# Side-chain replacements in a minibinder against a DUF4336 domain-containing protein

The target was a DUF4336 domain-containing protein.

Target sequence: MTELGLYTPLNTLKPVAAGIWIVDGPVVAMAALGLRMPFPTRMTVVRLPDGGLWCHSPIAPDADLFEAIDALGPVHHLVSPNLLHYAHIAAWKRRYPHATAWASPGVRQRAASQRIEVHFDADLDDAPPPDWAGSIEQLRFRGSRVMQEFVFLHGASGTLILTDLIENFELARLHGPMRWLARLGGVLDPDGKAPSDMRLTFLGRKRQARACLARMLAWRPQRVVLAHGRWFPDHAMAELRRAFRWLD

Starting binder sequence: DDIADELEDFLKDLSAIEAISVDEKLRVAITKLKKMIISIIDAIKDGDDEEKIEELLDELVKFLFNTFYNYD

Structure prediction before any mutation:
């Protein structure tokens, strides 16, 4: 029994497929007017053809993790896939000062509003930059009035990399009021999806979101990695169709 | 219609959160959120134009994110 339902071992590179790993991290606390919710964290690491590492949603710094990362290859890219996933970019930039930190729309303004100093060297765009074009496909998932997430496909392995567009918490790993809140948000495995408040941000703009979903499904991913909860090692197309049914 | 139905469902969620909340700031924030949602539902039922409904939805979502998505 894990204390906070974390995916132990933490800070450990876990192979997903050739050239792609996940690392499960400690919780990050999100506070809204006194309500604190511990979210388990997960980053994704891709080794690009040039040997450089592409790091998505970096988790809290850890000496053992950095040692394992260094043994794997040089860190070239730090990716903030939406305006909520920036918390550790600054620490990773300090450890890897030559890495390019890539911003999603609104993340600079969000970090400034939270008085968090973070420096982004570049901005994500609809097309992958030359740095990973041909290796990682990407798409700006549109429709939300406040938060647009970039989704990525690791082409060689058929791995779709999502962040908050699907959250899939296992009830047995949750404790206290989080069990109730996760049920209310509709994000409990096996019915994980965008939480209800995020789905609300798509009101009146679901046509755009459906177009993005269709493009994402056209990639025909074999698996889906998530930032929070149980990810989908197989049956990706079925899970995606189920998880986005609220767009119908 | 579909927008109003989804807003009404979210009101039920907010009422459930409000009922168990002991934090006064959270209760005040939830009350304001509920009033904004009811105003949008009323605007839809009154047949207000789509541009006004879009503005109200943008304001609602902005308030929701400013209130509930902080790392403090």
């Amino acid at each position: 029994m894990t204390e906070l339902g974390l995916y132990t071992p933490l800070n450990t590179l876990k192979p997903v497929a050739a050239g792609i790993w996940i690392v499960d991290g400690p919780v990050v606390a999100m506070a809204a007017l006194g309500l604190r919710m511990p979210f388990p964290t997960r980053m994704t690491v891709v080794r690009l053809p040039d040997g450089g590492l592409w790091c998505h949603s970096p988790i809290a710094p850890d000496a053992d993790l950095f040692e394992a990362i260094d043994a794997l290859g040089p860190v070239h890219h730090l990716v903030s896939p939406n305006l909520l996933h920036y918390a550790h970019i600054a620490a990773w930039k300090r450890r890897y000062p030559h890495a390019t930190a890539w911003a999603s729309p609104g993340v600079r303004q969000r970090a400034a509003s939270q008085r968090i100093e973070v420096h982004f060297d570049a901005d994500l765009d609809d097309a992958p930059p030359p740095d990973w074009a041909g290796s990682i496909e990407q798409l700006r998932f549109r429709g939300s009035r406040v938060m647009q997430e970039f989704v990525f496909l690791h082409g060689a392995s058929g791995t779709l990399i999502l962040t908050d567009l699907i959250e899939n918490f296992e009830l047995a790993r949750l404790h206290g009021p989080m069990r109730w809140l996760a049920r209310l948000g509709g994000v409990l495995d096996p019915d994980g999806k965008a939480p209800s408040d995020m789905r609300l941000t798509f009101l009146g703009r679901k046509r755009q979101a459906r177009a993005c979903l269709a493009r994402m499904l056209a990639w025909r991913p074999q698996r889906v990695v998530l930032a929070h909860g149980r990810w989908f090692p197989d049956h990706a197309m079925a899970e995606l169709r189920r998880a986005f049914r609220w767009l119908d | 219609d579909d927008i109003a139905d989804e807003l009404e469902d979210f009101l039920k969620d907010l009422s459930a959160i409000e009922a168990i909340s002991v934090d006064e700031k959270l209760r005040v924030a939830i009350t304001k959120l509920k009033k904004m949602i009811i105003s949008i539902i009323d605007a839809i039922k009154d047949g207000d134009d789509e541009e006004k409904i879009e503005e109200l939805l943008d304001e609602l979502v902005k308030f929701l994110f400013n209130t509930f998505y902080n790392y403090d």

All structures and binding outcomes here came from prediction, and none was measured.

## Trial 1: K25Y + T67Y

The predicted affinity of the K25Y + T67Y variant came out behind that of the starting binder, which remained the parent sequence. Binder Lys25 (helix 2) and Thr67 (helix 3) had both rested against target Leu33, but neither tyrosine made a lasting contact. The rings may have been too bulky, although their effects could not be separated.

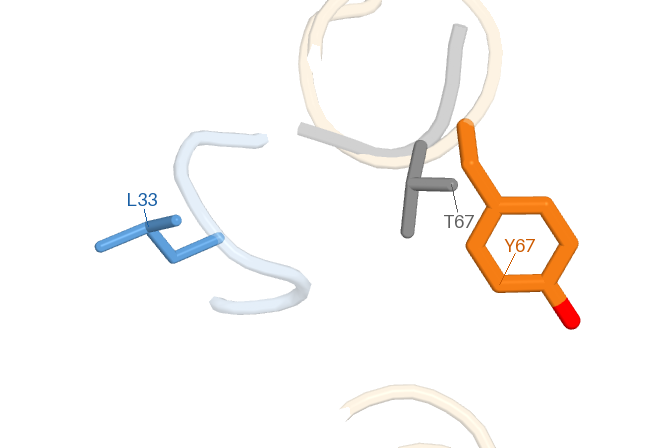
T67Y near target Leu33, with the old side chain gray, the new one orange and the target blue. Only one of the repeated predictions is pictured each time, with dashes for its possible hydrogen bonds; the text goes by what most predictions agree on, which may be fewer bonds.

## Trial 2: L33I + D46A

L33I + D46A produced tighter predicted binding than the parent sequence and was carried forward. The binder's own Leu33 and Asp46 lay in helix 2, and neither position touched the target consistently before or after. The contacts therefore did not explain the gain.

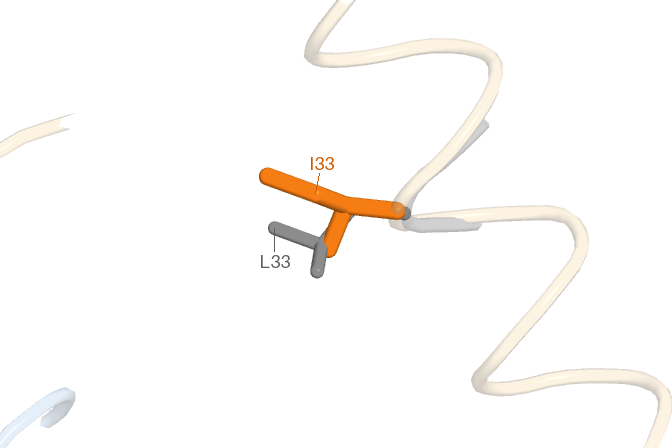
L33I in the binder, with no target residue close enough to draw.

## Trial 3: I17M + L26V + E54W

I17M + L26V + E54W rendered the binder far less potent in predicted binding and was discarded. In helix 1, Met17 met target Leu33, whereas isoleucine had lain against Trp180 and Leu184. Binder Val26 kept the leucine's contacts. In helix 3, Trp54 lay against target Arg145, Leu203 and Gly204, but could not reproduce the glutamate's salt bridges to Arg145 and Arg205. Losing that charge pairing was one plausible cost.

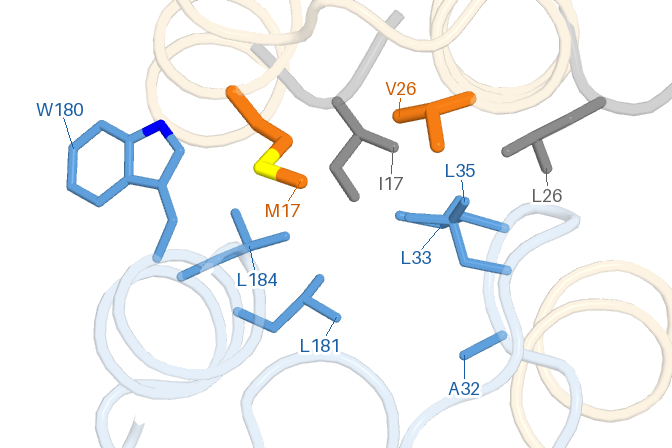
I17M and L26V near target Leu33, Leu35, Trp180 and Leu184.

## Trial 4: I20R + L64T + Y69R

The I20R + L64T + Y69R variant came out ahead in predicted affinity and became the parent sequence. Binder Arg20 preserved the isoleucine's contact with target Trp180, while position 64 in helix 3 switched from target Asp197 to Leu200. Binder Tyr69 had touched target Met30 and Leu84 and hydrogen-bonded to Asp197. Arginine gave up those contacts for a salt bridge to Asp197, retaining a backbone hydrogen bond to Arg110. The complementary charge may have helped, but no variant isolated it.

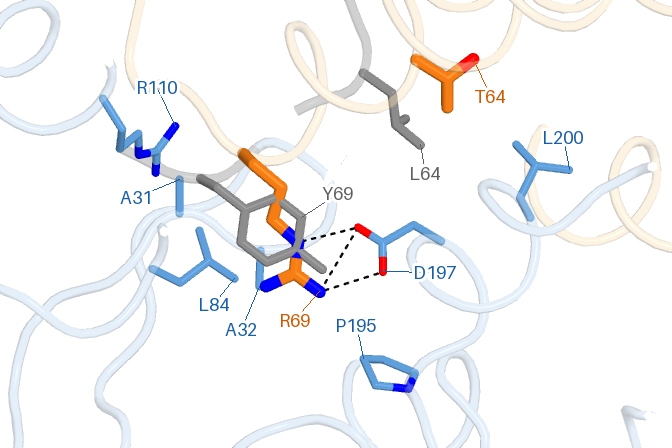
Y69R and L64T among target Leu84, Arg110, Asp197 and Leu200.

## Trial 5: F10V + V61Y

F10V + V61Y produced much looser predicted binding, so the parent sequence stayed. In helix 1, Val10 only grazed target Leu200, which the phenylalanine had covered. Binder Tyr61 retained the valine's contacts with target Arg145, Val146, Leu200 and Thr201, adding a hydrogen bond to Arg145. However, the binder shifted, and its Glu54 lost the salt bridge to target Arg205. Shrinking one side chain while enlarging another probably spoiled the fit around Leu200.

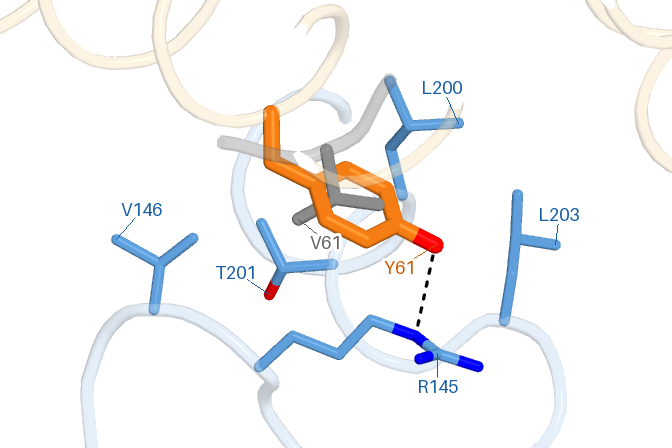
V61Y beside target Arg145, Val146, Leu200 and Thr201.

## Trial 6: E6V + I17V

E6V + I17V rendered the binder less potent in predicted binding and was dropped. In helix 1, Val6 still touched target Leu203 but lacked the glutamate's salt bridge to Lys206. Binder Val17, a carbon shorter than isoleucine, kept target Leu33 but no longer reached Trp180 or Leu184. Either loss could have mattered.

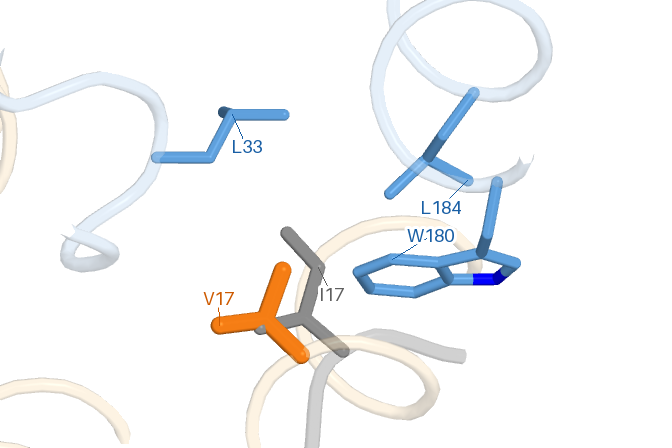
I17V near target Leu33, Trp180 and Leu184.

## Trial 7: L57Q

The L57Q variant came out behind the parent sequence in predicted affinity and was set aside. Binder Leu57, in helix 3, had nestled against target Arg145 and Leu203. Glutamine kept the Leu203 contact and hydrogen-bonded to Arg145 instead. A neutral amide apparently offered too little in exchange for the leucine's packing, since such a bond must compete with water.

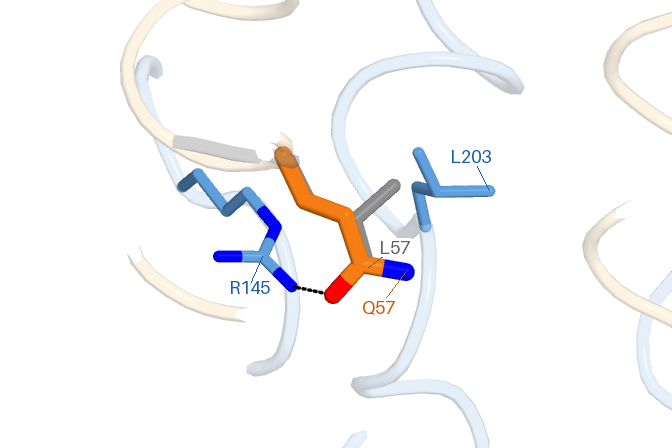
L57Q beside target Arg145 and Leu203.

## Trial 8: D13E

D13E produced much looser predicted binding and was not retained. Binder Asp13, in helix 1, had sat against target Leu184, whereas glutamate only skimmed Ser196 and Arg199. The binder also lost contacts from Ile17 to target Leu33 and from Arg20 to Trp180. With the charge unchanged, carrying the carboxylate one carbon farther out seemed to unsettle this stretch of helix.

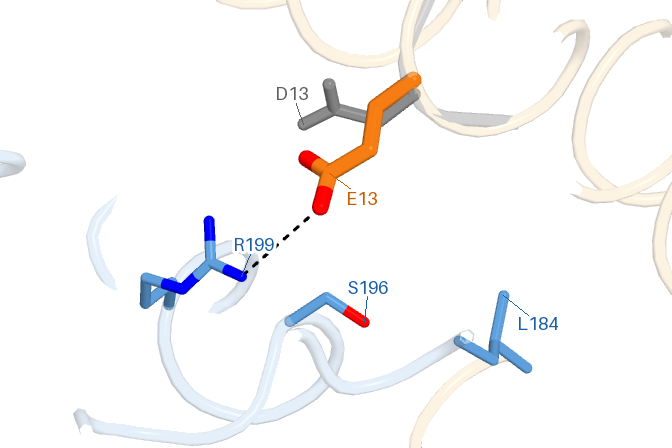
D13E near target Leu184, Ser196 and Arg199, with the old binder laid onto the new pose.

## Trial 9: F68L

F68L rendered the binder neither more nor less potent in predicted binding, and the parent sequence stood. Binder Phe68, late in helix 3, had touched target Leu33 and made backbone-to-backbone hydrogen bonds with Leu33 and Gly34. Leucine lay against both residues and preserved the bond to Gly34. This suggested that a nonpolar side chain could serve without an aromatic ring.

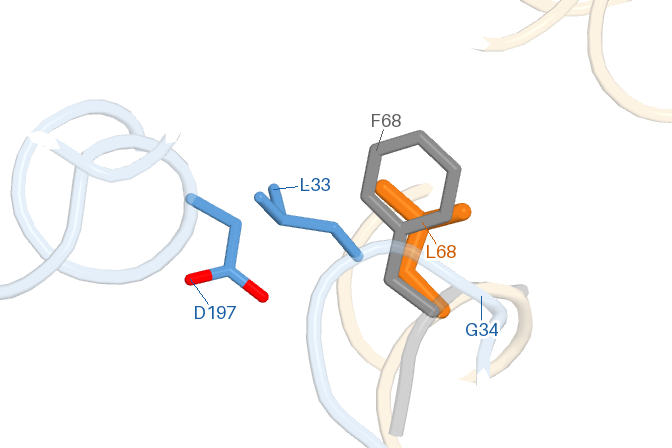
F68L near target Leu33, Gly34 and Asp197.

## Trial 10: E54D

The E54D variant came out ahead in predicted affinity and became the parent sequence. Binder Asp54 kept the glutamate's salt bridges to target Arg145 and Arg205 and added a backbone hydrogen bond to Arg145. The shorter acid may have let helix 3 settle more snugly against these arginines. Farther away, binder Tyr71 exchanged contacts with target Ala29 and Met30 for a hydrogen bond to Arg36.

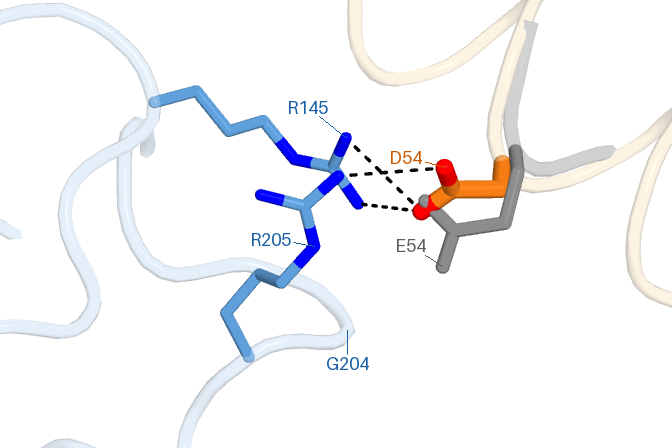
E54D beside target Arg145, Gly204 and Arg205.

## Trial 11: T67V + N70G

T67V + N70G produced about equivalent predicted binding and was not adopted. Binder Val67, like the similarly shaped threonine, only brushed target Gly34. In the binder's terminal loop, Asn70 had hydrogen-bonded to target Arg110 and Gln114, while glycine managed a backbone bond to Gln114. The asparagine side chain thus appeared dispensable here.

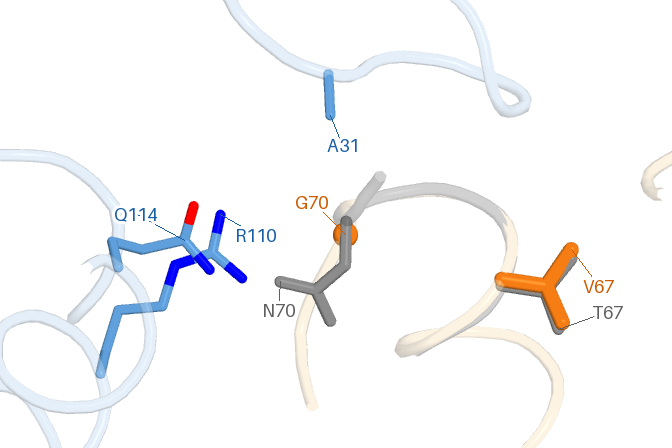
N70G and T67V near target Ala31, Arg110 and Gln114.

## Trial 12: I17L + F63Y

I17L + F63Y left the binder about as potent in predicted binding, so the parent sequence was kept. Binder Leu17 touched target Trp180 and Leu184 just as isoleucine had, consistent with their matching size and nonpolar character. Position 63, in helix 3, made no persistent target contact with either ring.

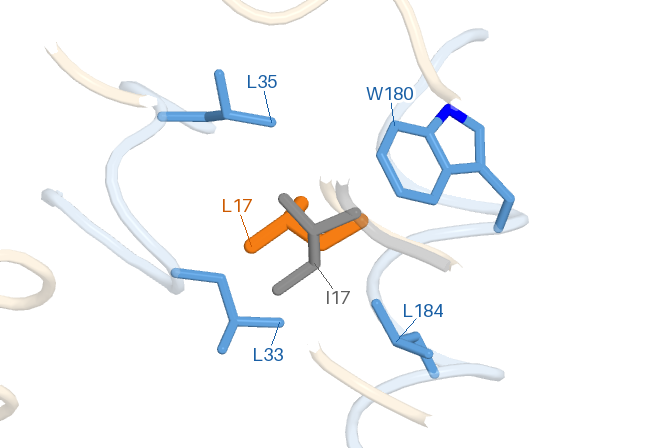
I17L among target Leu33, Leu35, Trp180 and Leu184.

## Trial 13: V61S + F65H + N70G

The V61S + F65H + N70G variant came out roughly even in predicted affinity and was not taken forward. In helix 3, Ser61 kept target Arg145 and Thr201 but lost Val146 and Leu200, while His65 kept Val146 but lost Leu83. Binder Gly70 lacked the asparagine's hydrogen bonds. New contacts, including binder Leu60 against target Leu200, may have compensated. Position 61 seemed to accept shrinking more readily than enlargement, though neither was tested alone.

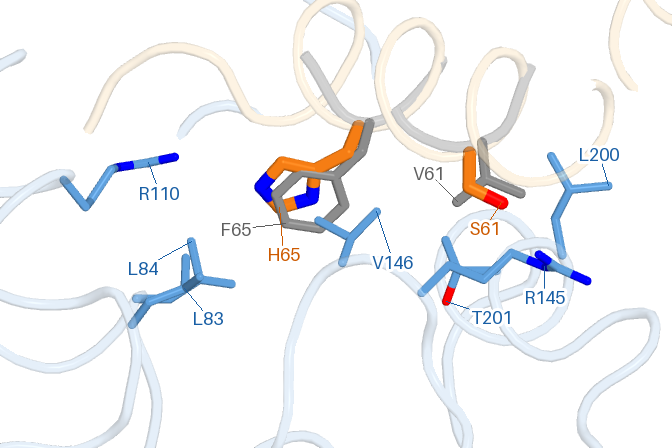
V61S and F65H near target Leu83, Arg145, Val146, Leu200 and Thr201.

## Trial 14: F68Y

F68Y produced much looser predicted binding than the parent sequence and was rejected. Binder Tyr68 still lay against target Leu33 and Asp197, but the backbone hydrogen bonds to Leu33 and Gly34 both vanished. Binder Asn70 and Tyr71 also lost their bonds to target Arg110 and Arg36, respectively. Since leucine had been tolerated, the added hydroxyl's polarity or reach probably displaced this end of the binder.

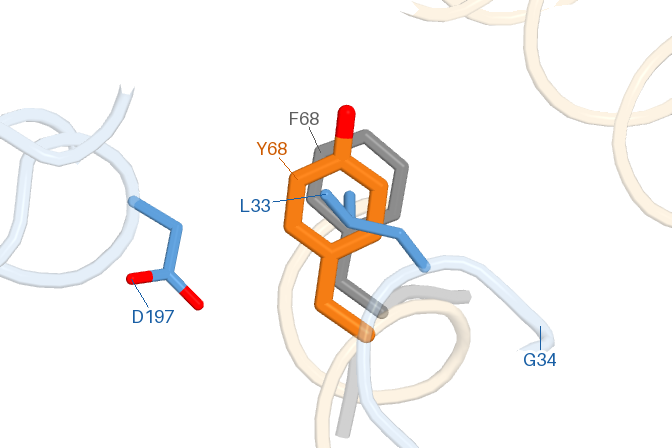
F68Y near target Leu33, Gly34 and Asp197.

## Trial 15: I3V + E6K + F68Q

I3V + E6K + F68Q rendered the binder far less potent in predicted binding and was discarded. In helix 1, Val3 lost the isoleucine's faint contact with target Gly204, and Lys6 put a positive charge beside target Lys206, where there had been a salt bridge. Binder Gln68 still touched target Leu33 but, like tyrosine, lost both backbone hydrogen bonds. Charge repulsion and polarity at position 68 were both plausible causes.

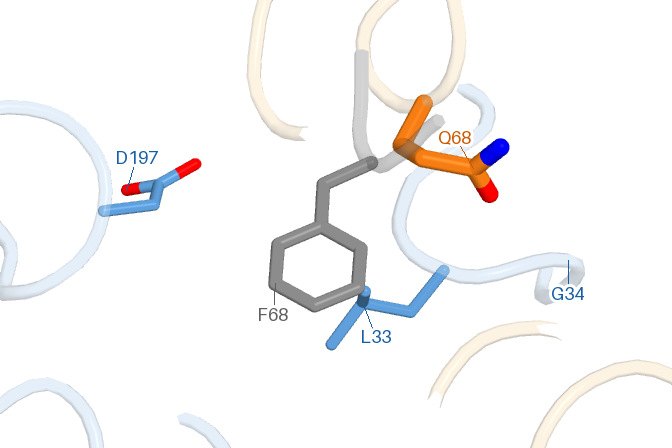
F68Q near target Leu33, Gly34 and Asp197.

## Trial 16: D13F + L57D + Y71A

The D13F + L57D + Y71A variant came out about even in predicted affinity, leaving the parent sequence in place. Binder Phe13 kept target Leu184 and added Leu33 and Ser196, although binder Ile17 lost Trp180 and Leu184. Binder Asp57 still touched target Leu203 and formed a salt bridge to Arg145, which neutral glutamine could not. Binder Ala71 retained contact with target Ala31 and Arg36 but lost the tyrosine's hydrogen bond. Gains and losses may have cancelled.

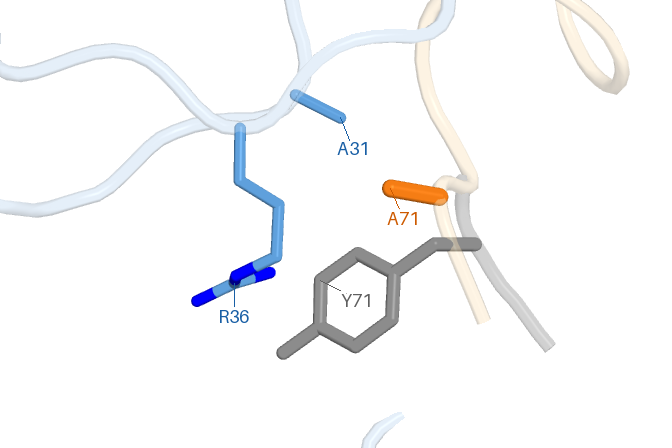
Y71A beside target Ala31 and Arg36.

## The final design

The best design was the one from trial 10, carrying I20R + L33I + D46A + E54D + L64T + Y69R. Its predicted binding was far better than the starting binder's, and its interface was modelled with confidence.

Final binder sequence: DDIADELEDFLKDLSAIEARSVDEKLRVAITKIKKMIISIIDAIKAGDDEEKIDELLDELVKFTFNTFRNYD

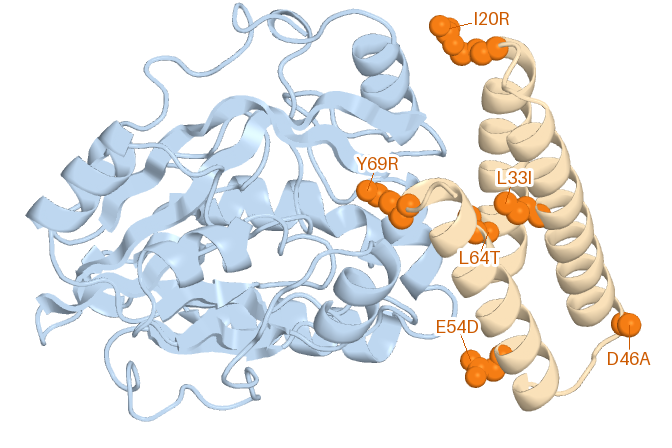
The whole final complex, with the target pale blue, the binder pale orange and the side chains differing from the start as orange spheres.

## What this target wants from a binder

The predictions favored an interface carried by helices 1 and 3 and the terminal loop, with complementary charges. Binder Asp54 and Asp58 paired with target Arg145, and Asp54 also with Arg205, outperforming glutamate. Binder Glu6 paired with target Lys206, and Arg69 with Asp197, though neither was tested alone.

Nonpolar packing supplied much of the rest: binder Leu7 and Leu57 on target Leu203, Phe10 and a small residue at 61 near Leu200, and isoleucine or leucine at 17 against Trp180 and Leu184. Binder position 68 suited phenylalanine or leucine, with its backbone bonded to the target's Leu33–Gly34 loop. Side chains at 65, 70 and 71 appeared more forgiving.

The clearest replacements to avoid were glutamate at 13, glutamine at 57 and tyrosine at 68, each of which weakened predicted binding alone. Combined replacements also argued, less directly, against removing the acid at 6 or 54, shrinking 10 or 17, enlarging 61 or 67, and placing glutamine at 68.